A protein surface that combines a strand with helices poses a mixed chemical problem: a binder has to accommodate polar backbone groups, greasy side chains and charges, all close together. Here that surface belongs to a bacterial plasmid stabilisation system protein, and the binder is a nanobody.

Target sequence: MYQIRILDEATNELSRLDKTVAKQIAKRITWLAENFDNIRPEPLSANLAGFYKLRVGDYRVVYEVFDTERCLIIHKIGHRREVYR

Starting nanobody: EVQLVESGGGLVQAGGSLRLSCAASGFTFSRAVMGWYRQAPGKQRVVVASILLDILTYYSNSVKGRFTISRDNAKNTVYLQMNSLKPEDTAVYYCAKEKEFYLGEIRPTYDYWGQGTQVTVSS

Predicted starting complex, target first:
Amino acid sequence: MYQIRILDEATNELSRLDKTVAKQIAKRITWLAENFDNIRPEPLSANLAGFYKLRVGDYRVVYEVFDTERCLIIHKIGHRREVYR
Amino acid sequence: EVQLVESGGGLVQAGGSLRLSCAASGFTFSRAVMGWYRQAPGKQRVVVASILLDILTYYSNSVKGRFTISRDNAKNTVYLQMNSLKPEDTAVYYCAKEKEFYLGEIRPTYDYWGQGTQVTVSS
């Protein structure tokens, strides 16, 4: 199981979402940690090279992977139209 | 200034229950990551449970299924309900304001601690 670190910006973004959506995202983040060894992460490109995305409906979780530490760092959470800015 | 005041500790028989409370002030409580830690004599302080908002919780393997962390943002209070207590749960329990949420046992940096409340579980 990978460990999760949720950065302050991502926490603030979660706090602003509808509670039902935020719970769905939290479940999906837990799923990501439990299953990361068995998935192909979806990379971001260009200016966001080195980051990955997790899709949750119309929302995205932008995260970074540290394989040696077995840690995923959650940087941003937001609607797919806004999160990559 | 940040203040964290724990209460609810005491002496209890094995199999019993206690509820710890932590009154918090000096920061925006509703956004804060809150946690409970414990320190047994001669050991390092270790995470017991932590909570992000009211939607994501972490429990150490030693307490999972027996302890429940919760929060009441109207009262600026975080709770630890401890059920099925064992002698190995004997420790000073500390309320903490954490810098960030972690799903896992590694905690590299801590912001603030309370003074702690003693929990003693007798056989």

Every structure here is a computer model, and every binding outcome is a prediction, not a measurement. Residues are numbered sequentially along each chain, without an antibody numbering scheme. Substitutions are always in the nanobody, and each step is compared with the current lead, the best design so far.

## Step 1: I55V and G104R

Together, I55V and G104R are predicted to bind worse. In CDR2, I55 touches target helix residues L14, A22, K23 and A26, and the shorter valine no longer reaches L14. In CDR3, arginine rests against target Q3, which glycine only grazed. Either substitution could be responsible, and the starting design remains the lead.

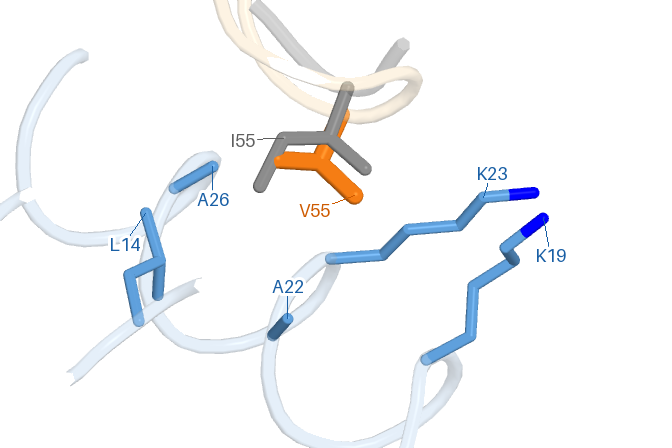
I55V beside target L14, A22, K23 and A26, with the old side chain gray, the new one orange and target residues blue. Dashes in these pictures mark polar contacts in a single prediction; a bond that most other predictions lack is treated as absent in the text.

## Step 2: L52S and F101R

L52S with F101R is expected to hurt badly. In the lead, L52 meets target T11, while F101 lies against target I6 and shares a backbone hydrogen bond with it. The variant cannot be placed reliably, perhaps because a small polar group and a charge are poor replacements for hydrophobic side chains.

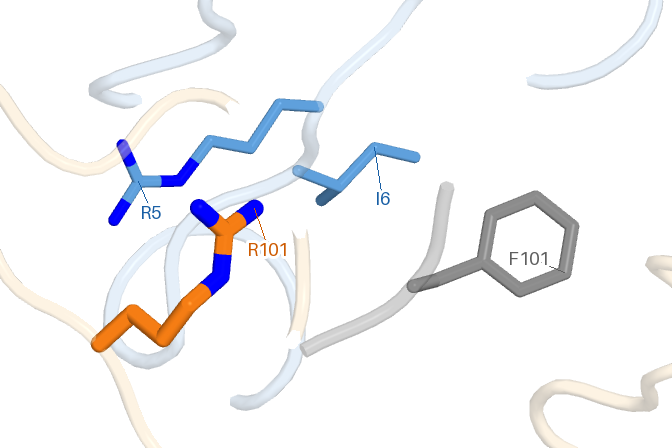
F101R near target R5 and I6, with the variant laid onto the earlier design's pose.

## Step 3: R31T, I55D and L103F

The variant carrying R31T, I55D and L103F is predicted to bind worse. T31 removes a positive charge near target R16 and touches S15. F103 keeps leucine's contacts with target M1 and I4 and adds T30. Aspartate at 55, however, retains only target K23, so lost hydrophobic contact may outweigh those gains.

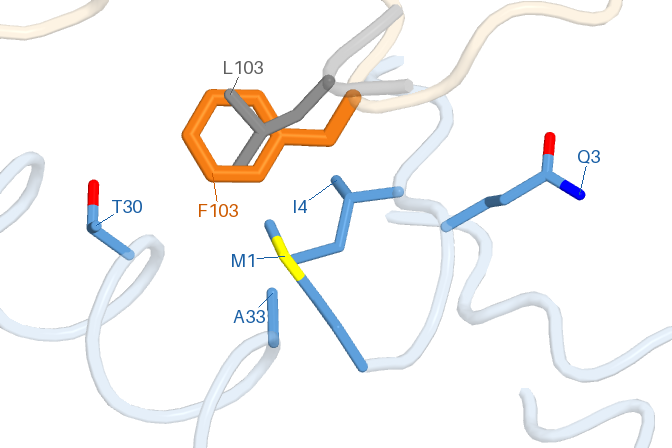
L103F among target M1, I4, T30 and A33.

## Step 4: F101Q, G104L and I106L

Predicted binding is far worse with F101Q, G104L and I106L. They remove the ring beside target I6, replace a flexible glycine and reshape a side chain touching target Q3. With no dependable model of the complex, the contacts cannot show which matters most.

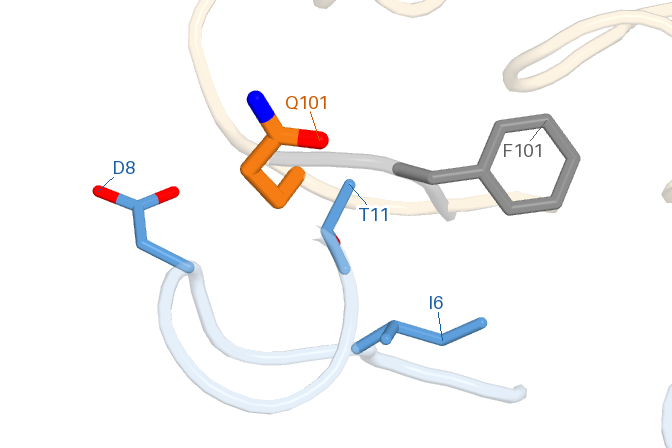
F101Q near target I6, D8 and T11.

## Step 5: L52V, F101Q and L103F

Combining L52V, F101Q and L103F is also expected to hurt greatly. The original residues touch target T11, I6, M1 and I4, but the variant's placement is uncertain. Since F103 kept its contacts in step 3, suspicion falls more on the polar Q101 or the shortened V52.

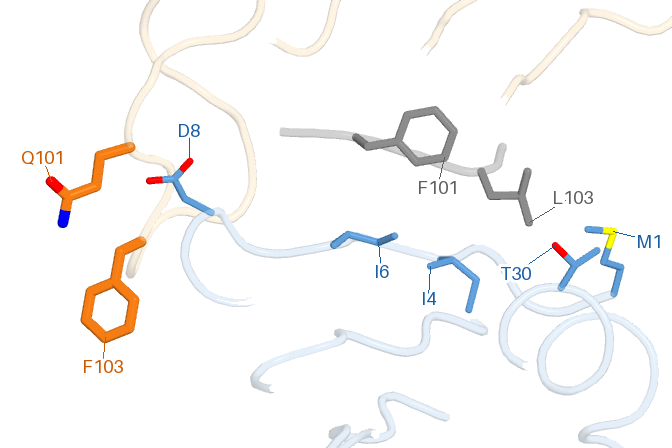
L103F and F101Q laid onto the earlier design's pose, near target M1, I4, I6 and T30.

## Step 6: E100A and Y102W

With E100A and Y102W, the nanobody is predicted to bind worse. Both original residues engage target R5, E100 through a salt bridge and Y102 through a hydrogen bond. Their replacements still touch the arginine but make neither bond, and position 100 loses target L7. Mere contact seems a poor substitute for polar pairing.

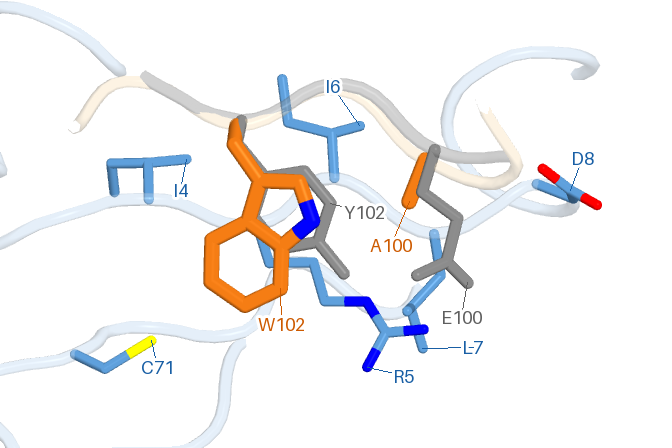
E100A and Y102W around target R5, L7 and D8.

## Step 7: L53S, E100Y and Y102S

L53S, E100Y and Y102S are expected to hurt severely. They take away the leucine against target L14 and S15, along with the acid and the ring that meet target R5. No reliable arrangement emerges, plausibly because the helix and strand contacts suffer at once.

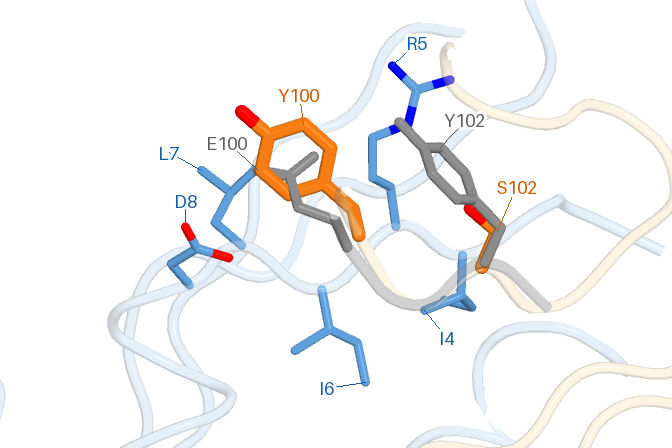
E100Y and Y102S alongside target I4 through D8.

## Step 8: L53Y, F101L and I106T

A design with L53Y, F101L and I106T is predicted to bind far worse. Tyrosine adds bulk where L53 met target L14 and S15, leucine offers target I6 less surface, and threonine shortens the side chain by target Q3. These are only possible causes, as the new complex is too uncertain to interpret.

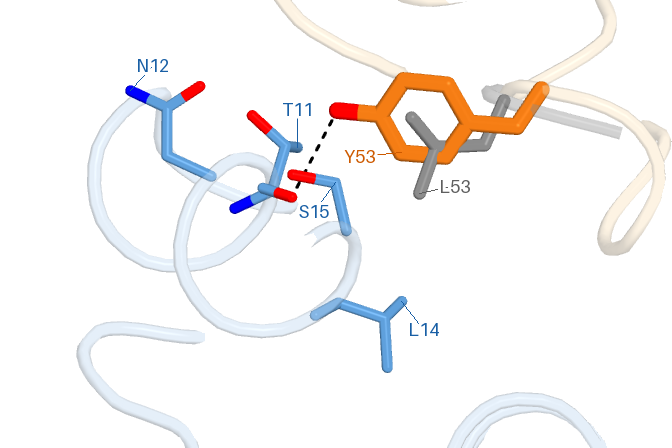
L53Y beside target T11, N12, L14 and S15.

## Step 9: R31T and L52I

The pair R31T and L52I is expected to hurt. Threonine again removes the like charge near target R16, but only brushes T11 and S15. Isoleucine keeps leucine's contact with target T11. The contacts do not explain the decline, and the starting design is still the current lead.

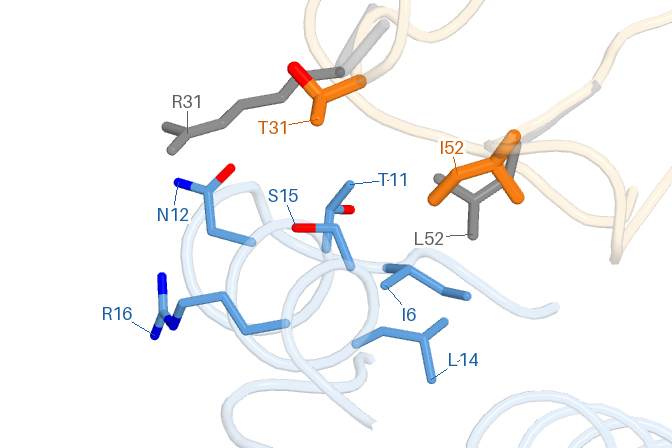
R31T and L52I near target T11, S15 and R16.

## Step 10: V33T and E100D

V33T with E100D is predicted to bind far better. Aspartate, one carbon shorter than glutamate, keeps the salt bridge to target R5 and the contact with L7, and adds a hydrogen bond to the backbone of target D8. Nanobody L53 also gains contact with target T11.

The shorter acid probably fits this spot more closely. Position 33 makes no steady target contact before or after, though an indirect contribution is possible. Both substitutions carry forward.

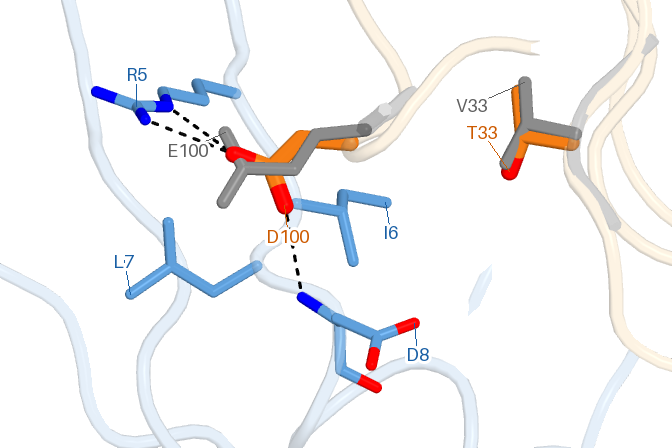
E100D and V33T, with target R5, I6, L7 and D8.

## Step 11: I55V, T109I and D111A

Adding I55V, T109I and D111A is expected to help. As in step 1, valine gives up target L14 while keeping A22, K23 and A26. Positions 109 and 111 have no lasting contact with the target in either form, so the contacts leave the gain unexplained. All three join the current lead.

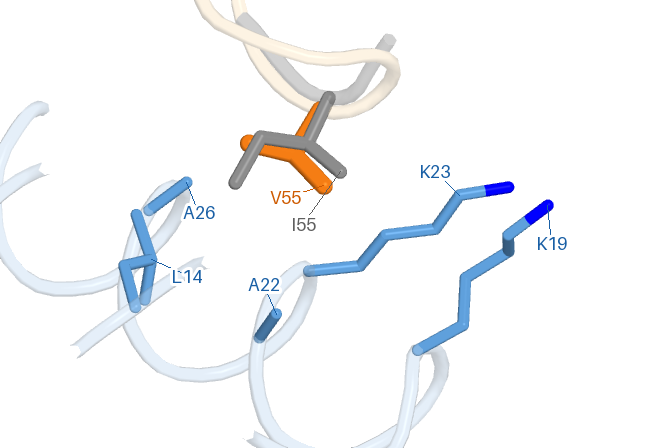
I55V with target L14, A22, K23 and A26.

## Step 12: V55A, D100F and G104T

V55A, D100F and G104T make predicted binding much worse. Phenylalanine cannot reproduce aspartate's side-chain bonds to target R5 and D8, alanine offers less to the helix around target A22, and threonine may constrain the loop near target Q3. Without a trustworthy placement, these remain inferences.

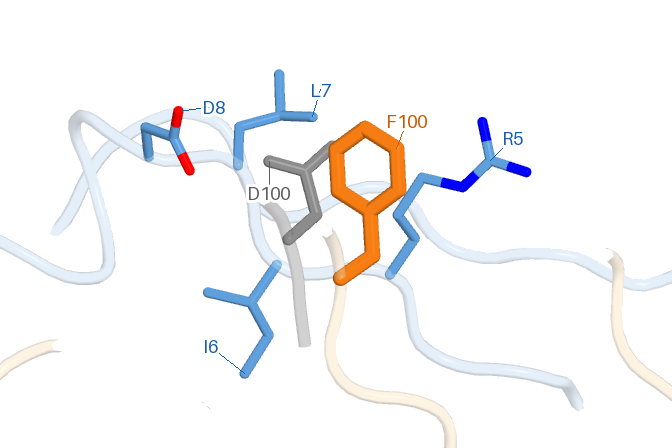
D100F beside target R5, L7 and D8.

## Step 13: F101V and Y102F

Together, F101V and Y102F are expected to hurt a great deal. V101 keeps the contact and backbone hydrogen bond with target I6, and F102 touches target Q3 and I4 as well as R5. Elsewhere, nanobody D100 loses its packing against target R5 and L7, L52 shifts from target T11 to I6, and new contacts form with target M1 and E34. This suggests an interface that has shifted into a poorer fit.

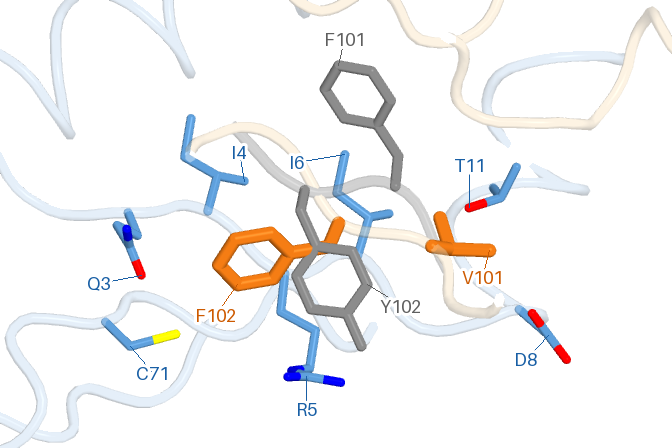
F101V and Y102F near target Q3, I4, R5 and I6.

## Step 14: D54Y, L56I and I106N

The nanobody is predicted to bind far worse with D54Y, L56I and I106N. Tyrosine lies against target K19 and K23 but forfeits aspartate's salt bridge to K19. Position 56 still meets target A26, and position 106, by now only skimming target Q3, stays that way. The lost charge pair is the likeliest cause, although it is not tested alone.

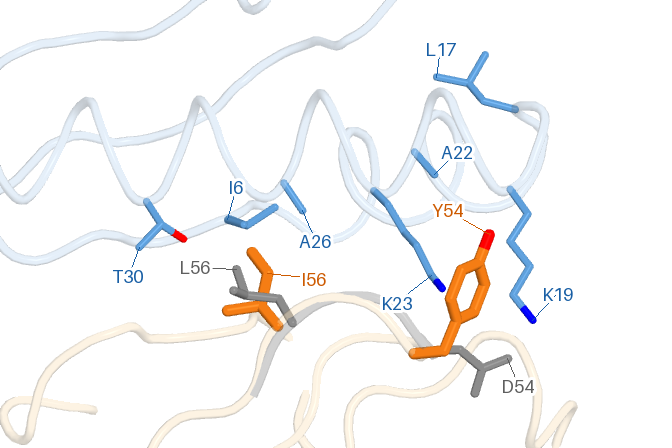
D54Y and L56I beside target K19, K23 and A26.

## Step 15: L52H, V55D and F101M

L52H, V55D and F101M are expected to hurt heavily. Polar side chains replace the hydrophobic ones at target T11 and around A22 and A26, while a flexible chain replaces the ring at target I6. The variant has no convincing placement, possibly because so much nonpolar contact is disturbed.

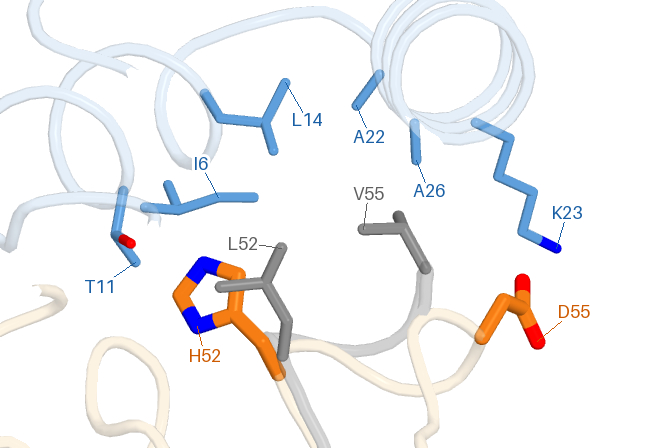
V55D and L52H laid onto the earlier design's pose, near target T11, A22, K23 and A26.

## Step 16: E98L, I106M and R107E

With E98L, I106M and R107E, the design is predicted to bind better. Where isoleucine hardly reached target Q3, the longer, unbranched methionine lies across Q3, I4, R5 and C71. Nanobody K99 also gains contact with target D8. Methionine's reach is a plausible explanation, but positions 98 and 107 could act indirectly despite having no steady target contact. All three are kept.

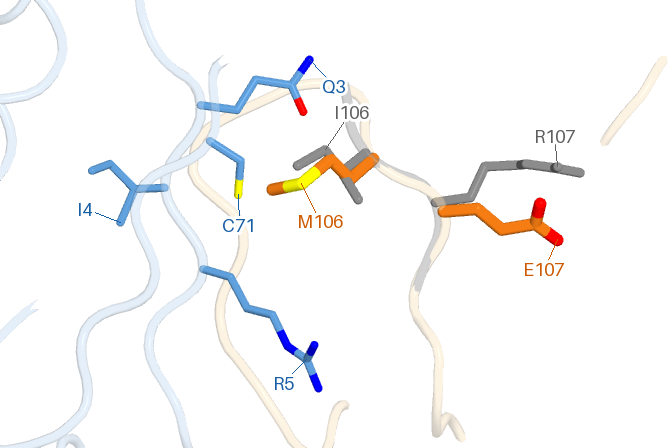
I106M and R107E, with target Q3, I4, R5 and C71.

## The final design

The step 16 design is the best overall and is predicted to bind far better than the start, with a confidently modeled interface. It carries V33T, I55V, E98L, E100D, I106M, R107E, T109I and D111A.

Final nanobody: EVQLVESGGGLVQAGGSLRLSCAASGFTFSRATMGWYRQAPGKQRVVVASILLDVLTYYSNSVKGRFTISRDNAKNTVYLQMNSLKPEDTAVYYCAKLKDFYLGEMEPIYAYWGQGTQVTVSS

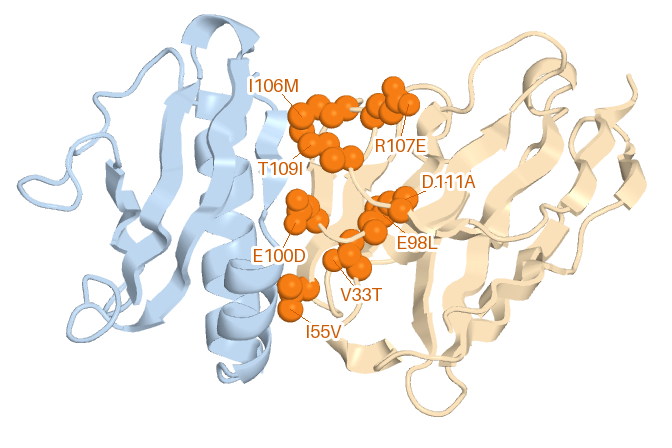
The whole final complex, with the target pale blue, the nanobody pale orange and side chains that differ from the start as orange spheres.

## What this target wants

Along the target's strand, the predictions favor a CDR3 that pairs backbone to backbone, F101 with target I6 and L103 with target I4. They favor a short acid at 100 for target R5 and the D8 backbone, and a long, flexible hydrophobic side chain at 106. In the final model, Y102 also rests on target R5, and K99 forms a salt bridge with target D8.

On the helices, the preferred CDR2 is aliphatic at 52, 53, 55 and 56, covering target T11, L14, A22 and A26, with an acid at 54 for target K19. Either isoleucine or valine can serve at 55.

The predictions argue against removing the acids at 54 and 100, putting polar residues on the hydrophobic CDR2 positions, or replacing F101, since every variant without that ring fares far worse. Because substitutions always come in groups, each of these preferences is an inference from the overall pattern.